Mutating a Minibinder Against a Lactiplantibacillus SRPBCC Protein

The binder covers a surface of a Lactiplantibacillus SRPBCC family protein where loops lie beside a helical stretch, offering hydrophobic side chains bordered by charged ones. All structures and binding outcomes here are computed predictions, not measurements.

Target sequence: MTTALFTNQVLTQATPATVRALLADPLNLPAWATAITTVKPTATGYVLQRSGSVFDQPEQLQVTVGADQVVYHSEGGQLGYEIVFTMTPLAERTAVQEEVSLTTTPPSWLPLPLVKPVMQRDFQRKLGQLATLAEEQPNDD

Starting binder, 86 residues: MRLREIKRKLRRVLRGLLDEDFDVSNYISTIILKGPLRKEEGSSERAARILESVAREVLSEEELERKKRRLREEFPELYRYFFGVE

Modelled complex:
């Protein structure tokens, strides 16, 4: 079951290919999603550790890379979620959209209306850091 | 989940709550722990007191009041969830 939570957007001077390359490699995550402290490859994806998590179970991440999208699917952490990143070229810039959904039914005691705005703000901040990091990548010159 | 374990986990996450470099994990962790705390204490009022007491173990009074003020201003419904008694 998938429940749409929110959509965020950011503009960057970086190309769609640069953004896609950063997202396609989760080893970059600590550089723009800084609460993620450890990323380790596995046979089927990646294992993440986050500062501040109260779960001792490792978070599992799967990444699917397409031409104009990168999809993150996460489970085993505090909440199961999916992020669809879409890179759209606009003249001299790239629009990066993230669509965030829950992939599990949240427990009835979890106040989702309270979680959603906090998640959205935090994810927007990280998306901004991704945009900045992408602009800092070496480019053709 | 035992009260001691809930408190230990709360101490771990409360330092990061509402810092400028916060990650949503701190909020979600605190929300997740509030449910079992309410169960153990039998009331939202008792749970709020324990949460605040644990916060004072790891934050100065000035830091705690700053975090509470910021939470009330930015996410008033979440503020009531953590510290309100209704």
């Amino acid at each position: 079951m998938t429940t749409a939570l929110f959509t965020n957007q950011v503009l960057t001077q970086a190309t769609p290919a640069t953004v896609r390359a950063l997202l396609a490699d989760p080893l970059n995550l600590p550089a723009w999603a800084t609460a993620i402290t450890t990323v380790k490859p596995t046979a089927t994806g990646y294992v993440l550790q986050r500062s501040g998590s109260v779960f001792d179970q490792p978070e599992q991440l799967q990444v699917t890379v397409g031409a104009d999208q990168v999809v993150y699917h996460s489970e085993g952490g505090q909440l199961g979620y999916e992020i669809v990143f879409t890179m759209t070229p606009l003249a001299e810039r790239t629009a990066v959209q993230e669509e965030v959904s829950l992939t599990t039914t949240p427990p009835s005691w979890l106040p989702l209306p309270l979680v959603k705005p906090v998640m959205q703000r935090d994810f927007q901040r990280k998306l901004g850091q991704l945009a900045t990091l992408a602009e800092e990548q070496p480019n053709d010159d | 989940m035992r009260l001691r374990e809930i408190k230990r986990k709360l101490r771990r996450v409360l330092r990061g709550l509402l810092d400028e470099d916060f990650d949503v994990s701190n909020y979600i962790s605190t929300i997740i722990l509030k449910g079992p705390l309410r169960k153990e204490e039998g009331s939202s009022e008792r749970a709020a007191r324990i949460l605040e007491s644990v916060a004072r173990e790891v934050l100065s009074e000035e830091e705690l009041e700053r975090k509470k003020r910021r939470l009330r201003e930015e996410f008033p419904e979440l503020y009531r969830y953590f510290f309100g008694v209704e």

The binder's first helix meets the target loop around Val54, its second reaches from target Phe55 to Asp122, and its later helices approach target Leu114 and Arg121. Each design mutates the working design, the best binder so far, and is compared with it.

True or false: Arg12Asp + Ile32His + Leu33Arg would outperform the starting binder.

Prediction: False, it would underperform. No reliable pose emerges. Arg12 had hydrogen-bonded to the target's Ser53 backbone, Ile32 had rested against target Phe55, Gln78 and Trp109, and Leu33 had grazed target Val54. Any of the three mutations could be responsible.

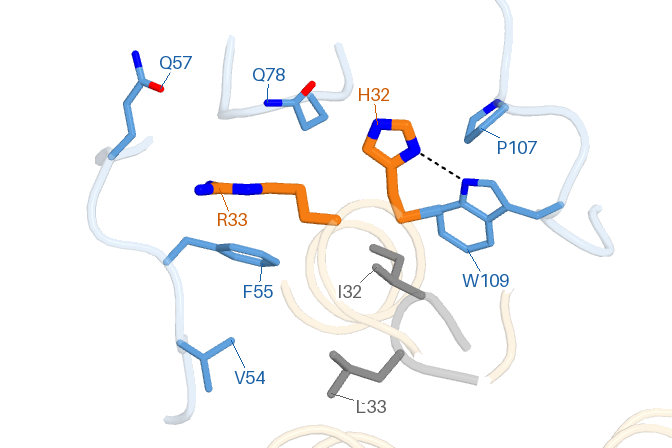
Ile32His and Leu33Arg near target Val54, Phe55 and Trp109, with old side chains gray, new ones orange and target residues blue. Each close-up shows one of several predicted models, with close polar atoms joined by dashes; the text goes by what most predictions agree on, which may be fewer bonds.

Pick the word for Val24Ala's modelled binding: stronger or weaker?

Prediction: Stronger. Alanine keeps valine's packing against target Val118, Met119 and Asp122, though the backbone hydrogen bond to Asp122 drops out. Binder Arg12 and Val13 now reach target Val54, and binder Ile31 reaches target Leu114. A smaller side chain may let the helix settle closer. Ala24 is carried forward.

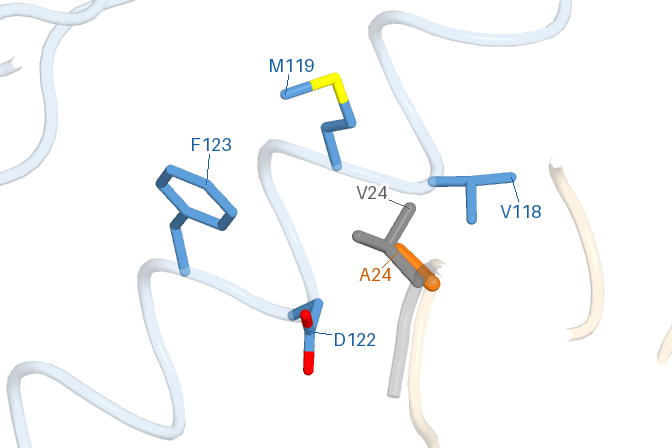
Val24Ala beside target Val118, Met119 and Asp122.

Following Arg12His + Asp21Val, how does the binder compare with the working design?

Prediction: It binds far worse. Arg12 had lain against target Val54, while Asp21 only brushed target Arg125. Histidine's shorter reach or the lost negative charge could matter, but the variant has no dependable pose to examine.

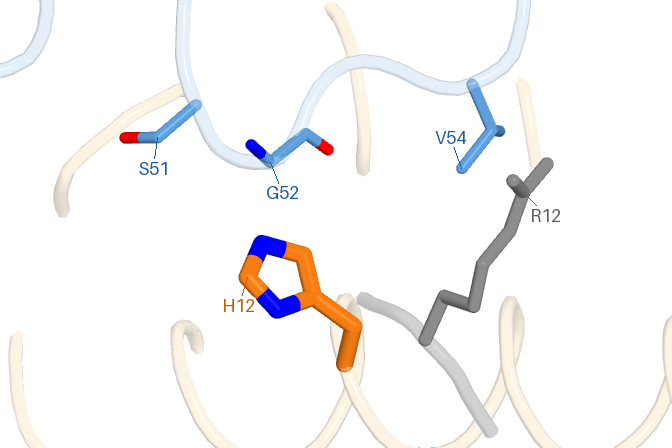
Arg12His, overlaid on the earlier pose, near target Ser51, Gly52 and Val54.

Would swapping the working design for Lys9Arg + Leu33Phe improve binding?

Prediction: No, a large setback. Placement on the target becomes uncertain. Lys9 had packed against target Val54 and hydrogen-bonded to its backbone, and Leu33 had contacted target Phe55. Both replacements keep the general chemistry but add bulk, which this loop may not accommodate.

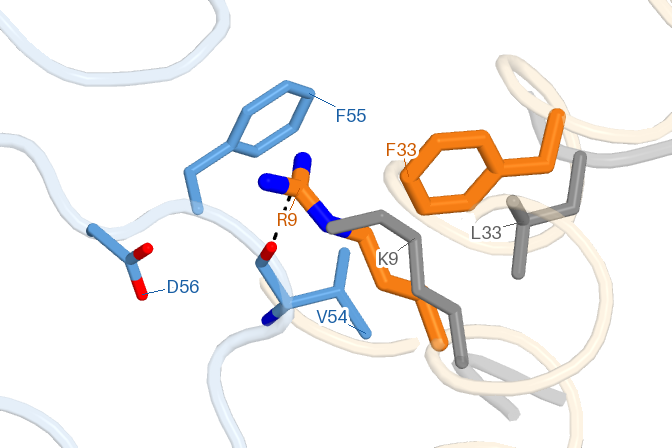
Lys9Arg and Leu33Phe near target Val54, Phe55 and Asp56.

Does Lys9Leu + Ile32Arg + Gly35Ala make this a weaker binder?

Prediction: Yes, much weaker. No trustworthy pose remains. Leucine cannot make Lys9's side-chain hydrogen bond to the target's Val54 backbone, and arginine puts a charge where Ile32 met target Phe55 and Trp109. Gly35 had no lasting contact. The effects cannot be separated.

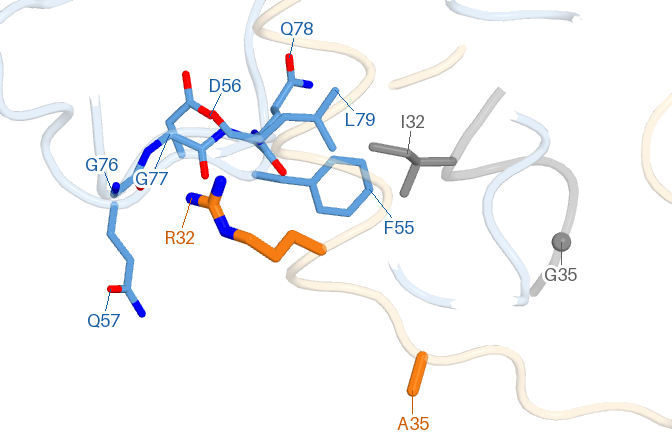
Ile32Arg and Gly35Ala, overlaid on the earlier pose, near target Phe55, Gln57 and Gln78.

True or false: Asp21Glu + Asp23Glu would outperform the working design.

Prediction: True, it would outperform it. Position 21 trades a glancing contact with target Arg125 for a hydrogen bond to target Thr34. Position 23 leaves target Ala35 and the like-charged Asp122, perhaps easing repulsion. Between them, binder Phe22 gives up target Asp122 and Arg125 for Ala35 and Ser51. Both glutamates are kept.

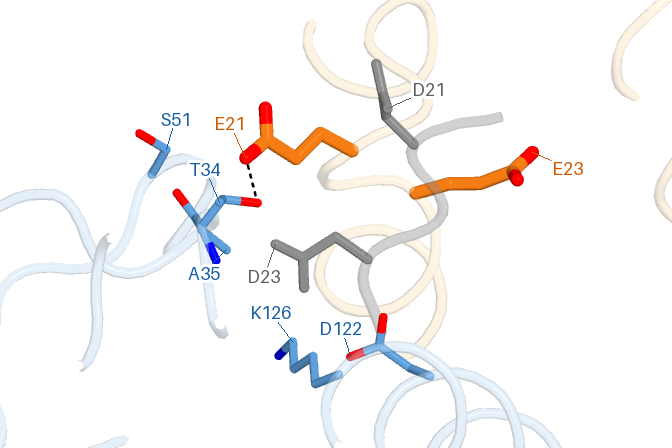
Asp21Glu and Asp23Glu near target Thr34, Ala35, Asp122 and Lys126.

Pick the word for Ile32Arg's modelled binding: stronger or weaker?

Prediction: Far weaker. Ile32 had nestled against target Phe55 and Gln78, and this mutation alone leaves the pose unresolved. With these binder neighbours, a long charged side chain seems to fit poorly.

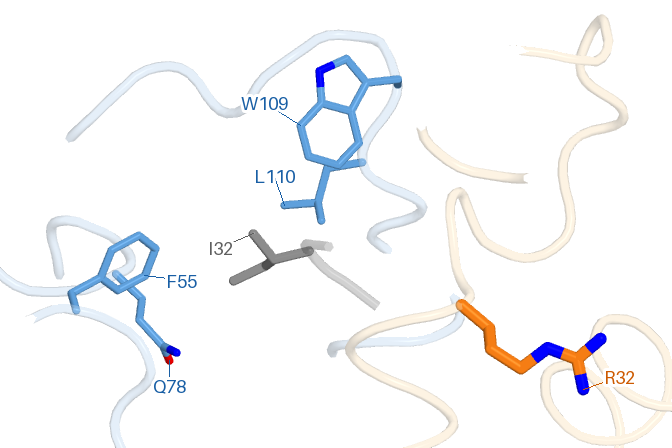
Ile32Arg, overlaid on the earlier pose, near target Phe55, Gln78 and Trp109.

Following Ser29Asp + Ile31Val + Ile32Arg, how does the binder compare with the working design?

Prediction: It binds better. The pose shifts, and Arg32 lies against target Phe55 and Trp109 while hydrogen-bonding to Gln57. Asp29 retains serine's contacts with target Val54 and Gln78, adding Phe55 packing and a hydrogen bond to the Val54 backbone. Val31 only skims the target patch around Pro111 and Val115 where isoleucine had packed.

Since arginine alone fares badly, it evidently needs one or both companions. Asp29 might balance its charge, or the smaller Val31 might permit the shift. All three are carried forward.

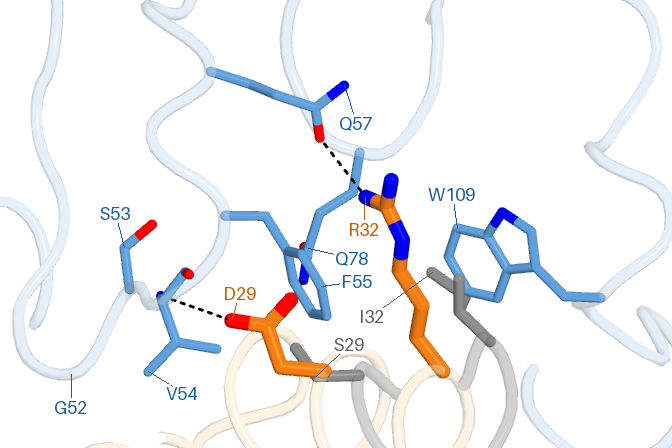
Ser29Asp and Ile32Arg among target Val54, Phe55, Gln57, Gln78 and Trp109.

Would swapping the working design for Lys9Leu + Phe22Ile improve binding?

Prediction: No, a major setback. The binder finds no convincing position. Leucine again removes Lys9's hydrogen-bonding group at target Val54. Isoleucine replaces a ring that lay against target Val118 and Arg121, on a residue whose backbone bonded to target Arg125. Either loss could be costly.

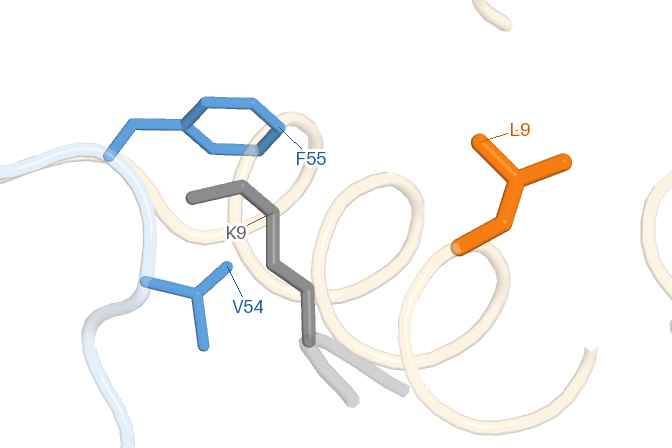
Lys9Leu, overlaid on the earlier pose, beside target Val54 and Phe55.

Does Lys9Leu + Leu18Asn + Glu77Gly make this a weaker binder?

Prediction: Yes, far weaker. The pose is again uncertain. Only Lys9 had a firm target contact, at Val54; Leu18 had no steady partner, and Glu77 just grazed target Leu114. Those two could still matter to the binder's fold.

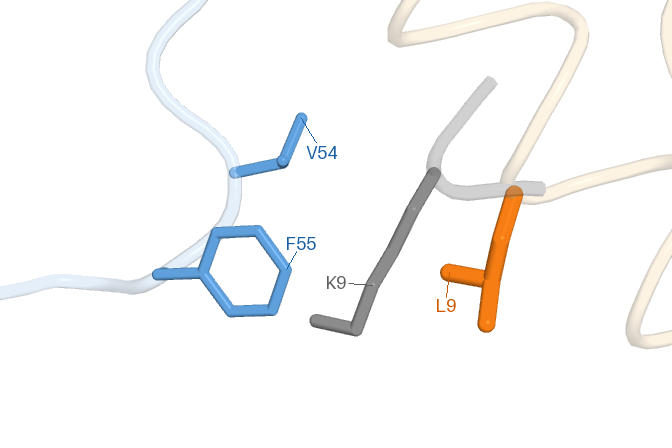
Lys9Leu, overlaid on the earlier pose, near target Val54 and Phe55.

True or false: Glu77Gly would outperform the working design.

Prediction: False, it would underperform badly. No reliable pose forms, which Glu77's faint contact with target Leu114 hardly explains. Flexible glycine may destabilize the binder's fifth helix. This mutation could also account for the previous result by itself.

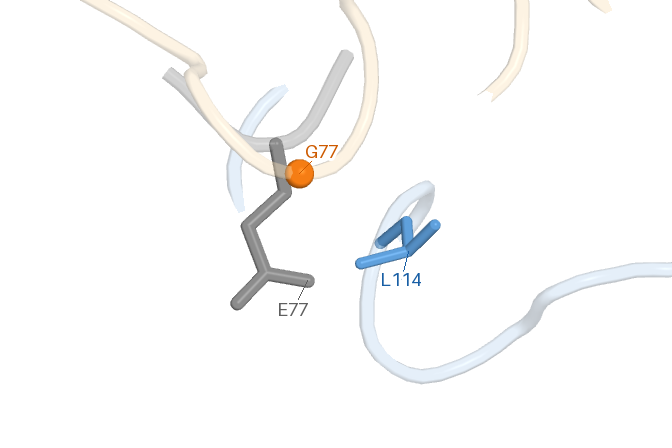
Glu77Gly near target Leu114.

Pick the word for the modelled binding of Arg4Glu + Phe22Ile: stronger or weaker?

Prediction: Much weaker. The binder has no dependable placement. Arg4 had no lasting target contact, so suspicion falls on losing Phe22's ring against target Val118 and Arg121, although the charge reversal may contribute.

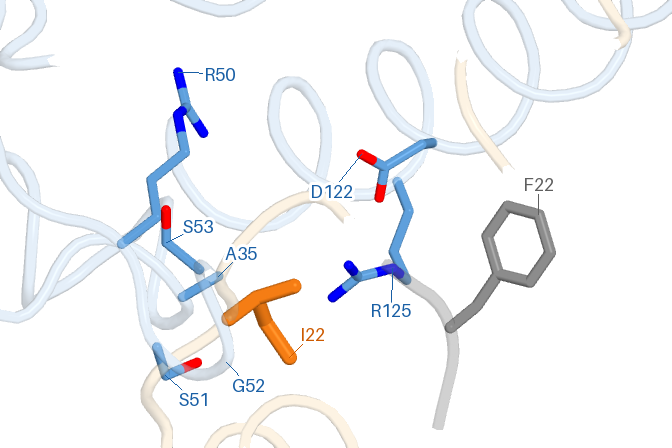
Phe22Ile, overlaid on the earlier pose, near target Ala35, Ser51, Asp122 and Arg125.

Following Lys9Asn + Phe75Trp + Leu78Phe, how does the binder compare with the working design?

Prediction: It binds far worse. No clear pose survives. Asparagine may be too short for Lys9's bond to the target's Val54 backbone. Larger side chains may also crowd the target helix, where Phe75 had fitted against Pro117, Val118 and Arg121, and binder Leu78 had brushed Leu114 and Val118.

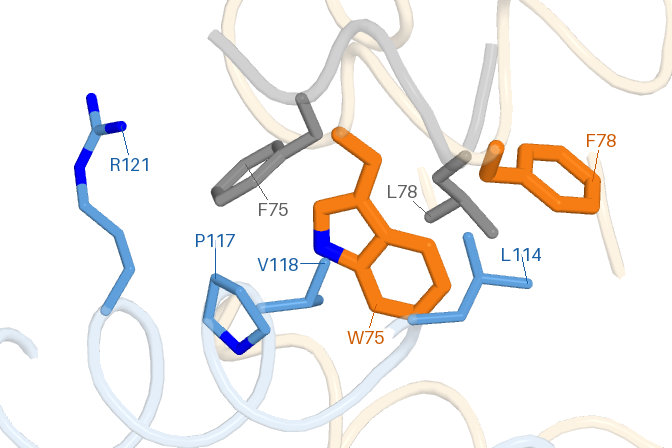
Phe75Trp and Leu78Phe, overlaid on the earlier pose, near target Leu114, Pro117, Val118 and Arg121.

Would swapping the working design for Met1Gln + Ala24Phe + Phe75Lys improve binding?

Prediction: No, a large setback. The pose becomes unreliable. Phenylalanine probably overfills Ala24's space against target Val118, Met119 and Asp122, consistent with alanine beating valine. Lysine replaces Phe75's ring with a positive charge near target Arg121. Met1 had only skimmed target Phe55. No single cause is isolated.

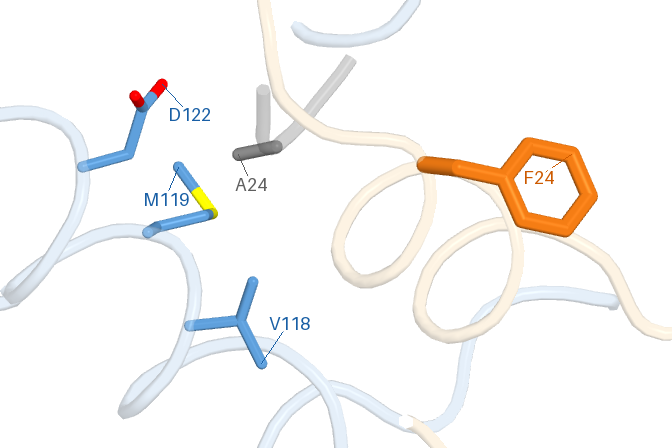
Ala24Phe, overlaid on the earlier pose, against target Val118, Met119 and Asp122.

Does Tyr79Ala make this a weaker binder?

Prediction: Yes, weaker. Neither side chain steadily touches the target, and binder Val31 even gains packing on target Leu110. The contacts do not explain the decline; tyrosine may support the binder's fold.

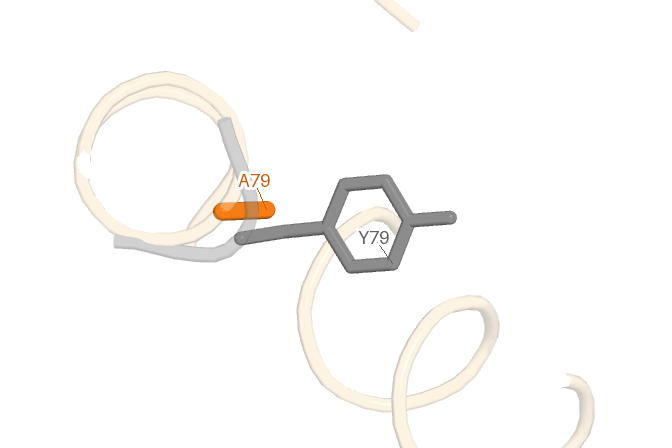
Tyr79Ala, with no target residue close enough to draw.

True or false: Thr30Leu + Lys67Arg would outperform the working design.

Prediction: True, by a wide margin. Neither position steadily contacts the target before or after. Elsewhere, binder Arg12 gains packing on target Gly52, and binder Glu20 packs and forms a salt bridge with target Arg125. Binder Phe22 loses its backbone bond to Arg125, and binder Glu23 its salt bridge to target Arg50. The benefit seems indirect, perhaps because leucine favors a helix more than threonine does, but neither mutation is tested alone. Both are kept.

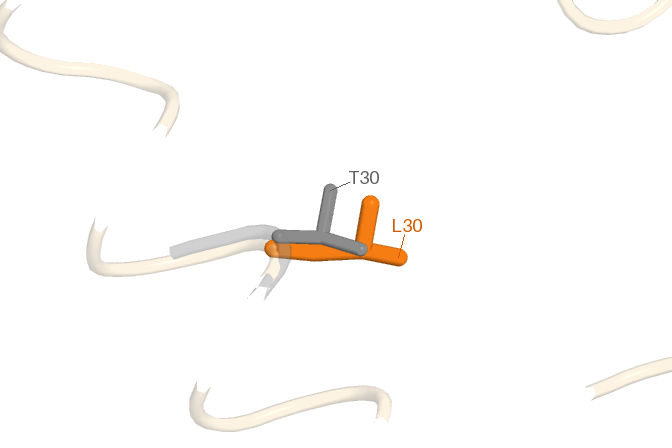
Thr30Leu, with no target residue near enough to show.

This is the best design overall, predicted to bind far better than the start, with a confidently modelled interface. It carries Asp21Glu + Asp23Glu + Val24Ala + Ser29Asp + Thr30Leu + Ile31Val + Ile32Arg + Lys67Arg.

Final binder: MRLREIKRKLRRVLRGLLDEEFEASNYIDLVRLKGPLRKEEGSSERAARILESVAREVLSEEELERRKRRLREEFPELYRYFFGVE

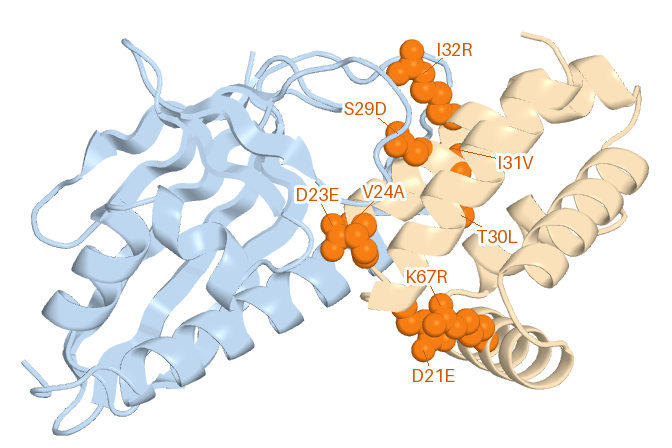
The final complex, target pale blue and binder pale orange, with side chains that differ from the start as orange spheres.

At the target's Val54 loop, the predictions favor side chains that both pack and hydrogen-bond to the backbone: binder Lys9, Arg12 and Asp29. Binder Arg32 suits target Phe55, Trp109 and Gln57, but succeeds only in the design that also brings Asp29 and Val31.

Along the target's helical stretch, they favor a small Ala24 against Met119 and Asp122, and the rings of Phe22 and Phe75 against Val118 and Arg121. Binder Ile28, Val31, Leu78 and Tyr81 cover the hydrophobic patch including target Leu110 and Leu114. Acidic binder residues meet the basic rim: Glu20 and Glu23 at target Arg125, Glu23 also at Lys126, and Glu74 at Arg121.

The predictions argue against bulk at binder position 24, glycine at 77 and alanine at 79. Replacing Lys9, Arg12, Phe22 or Phe75 also looks risky, though each is changed only alongside other mutations.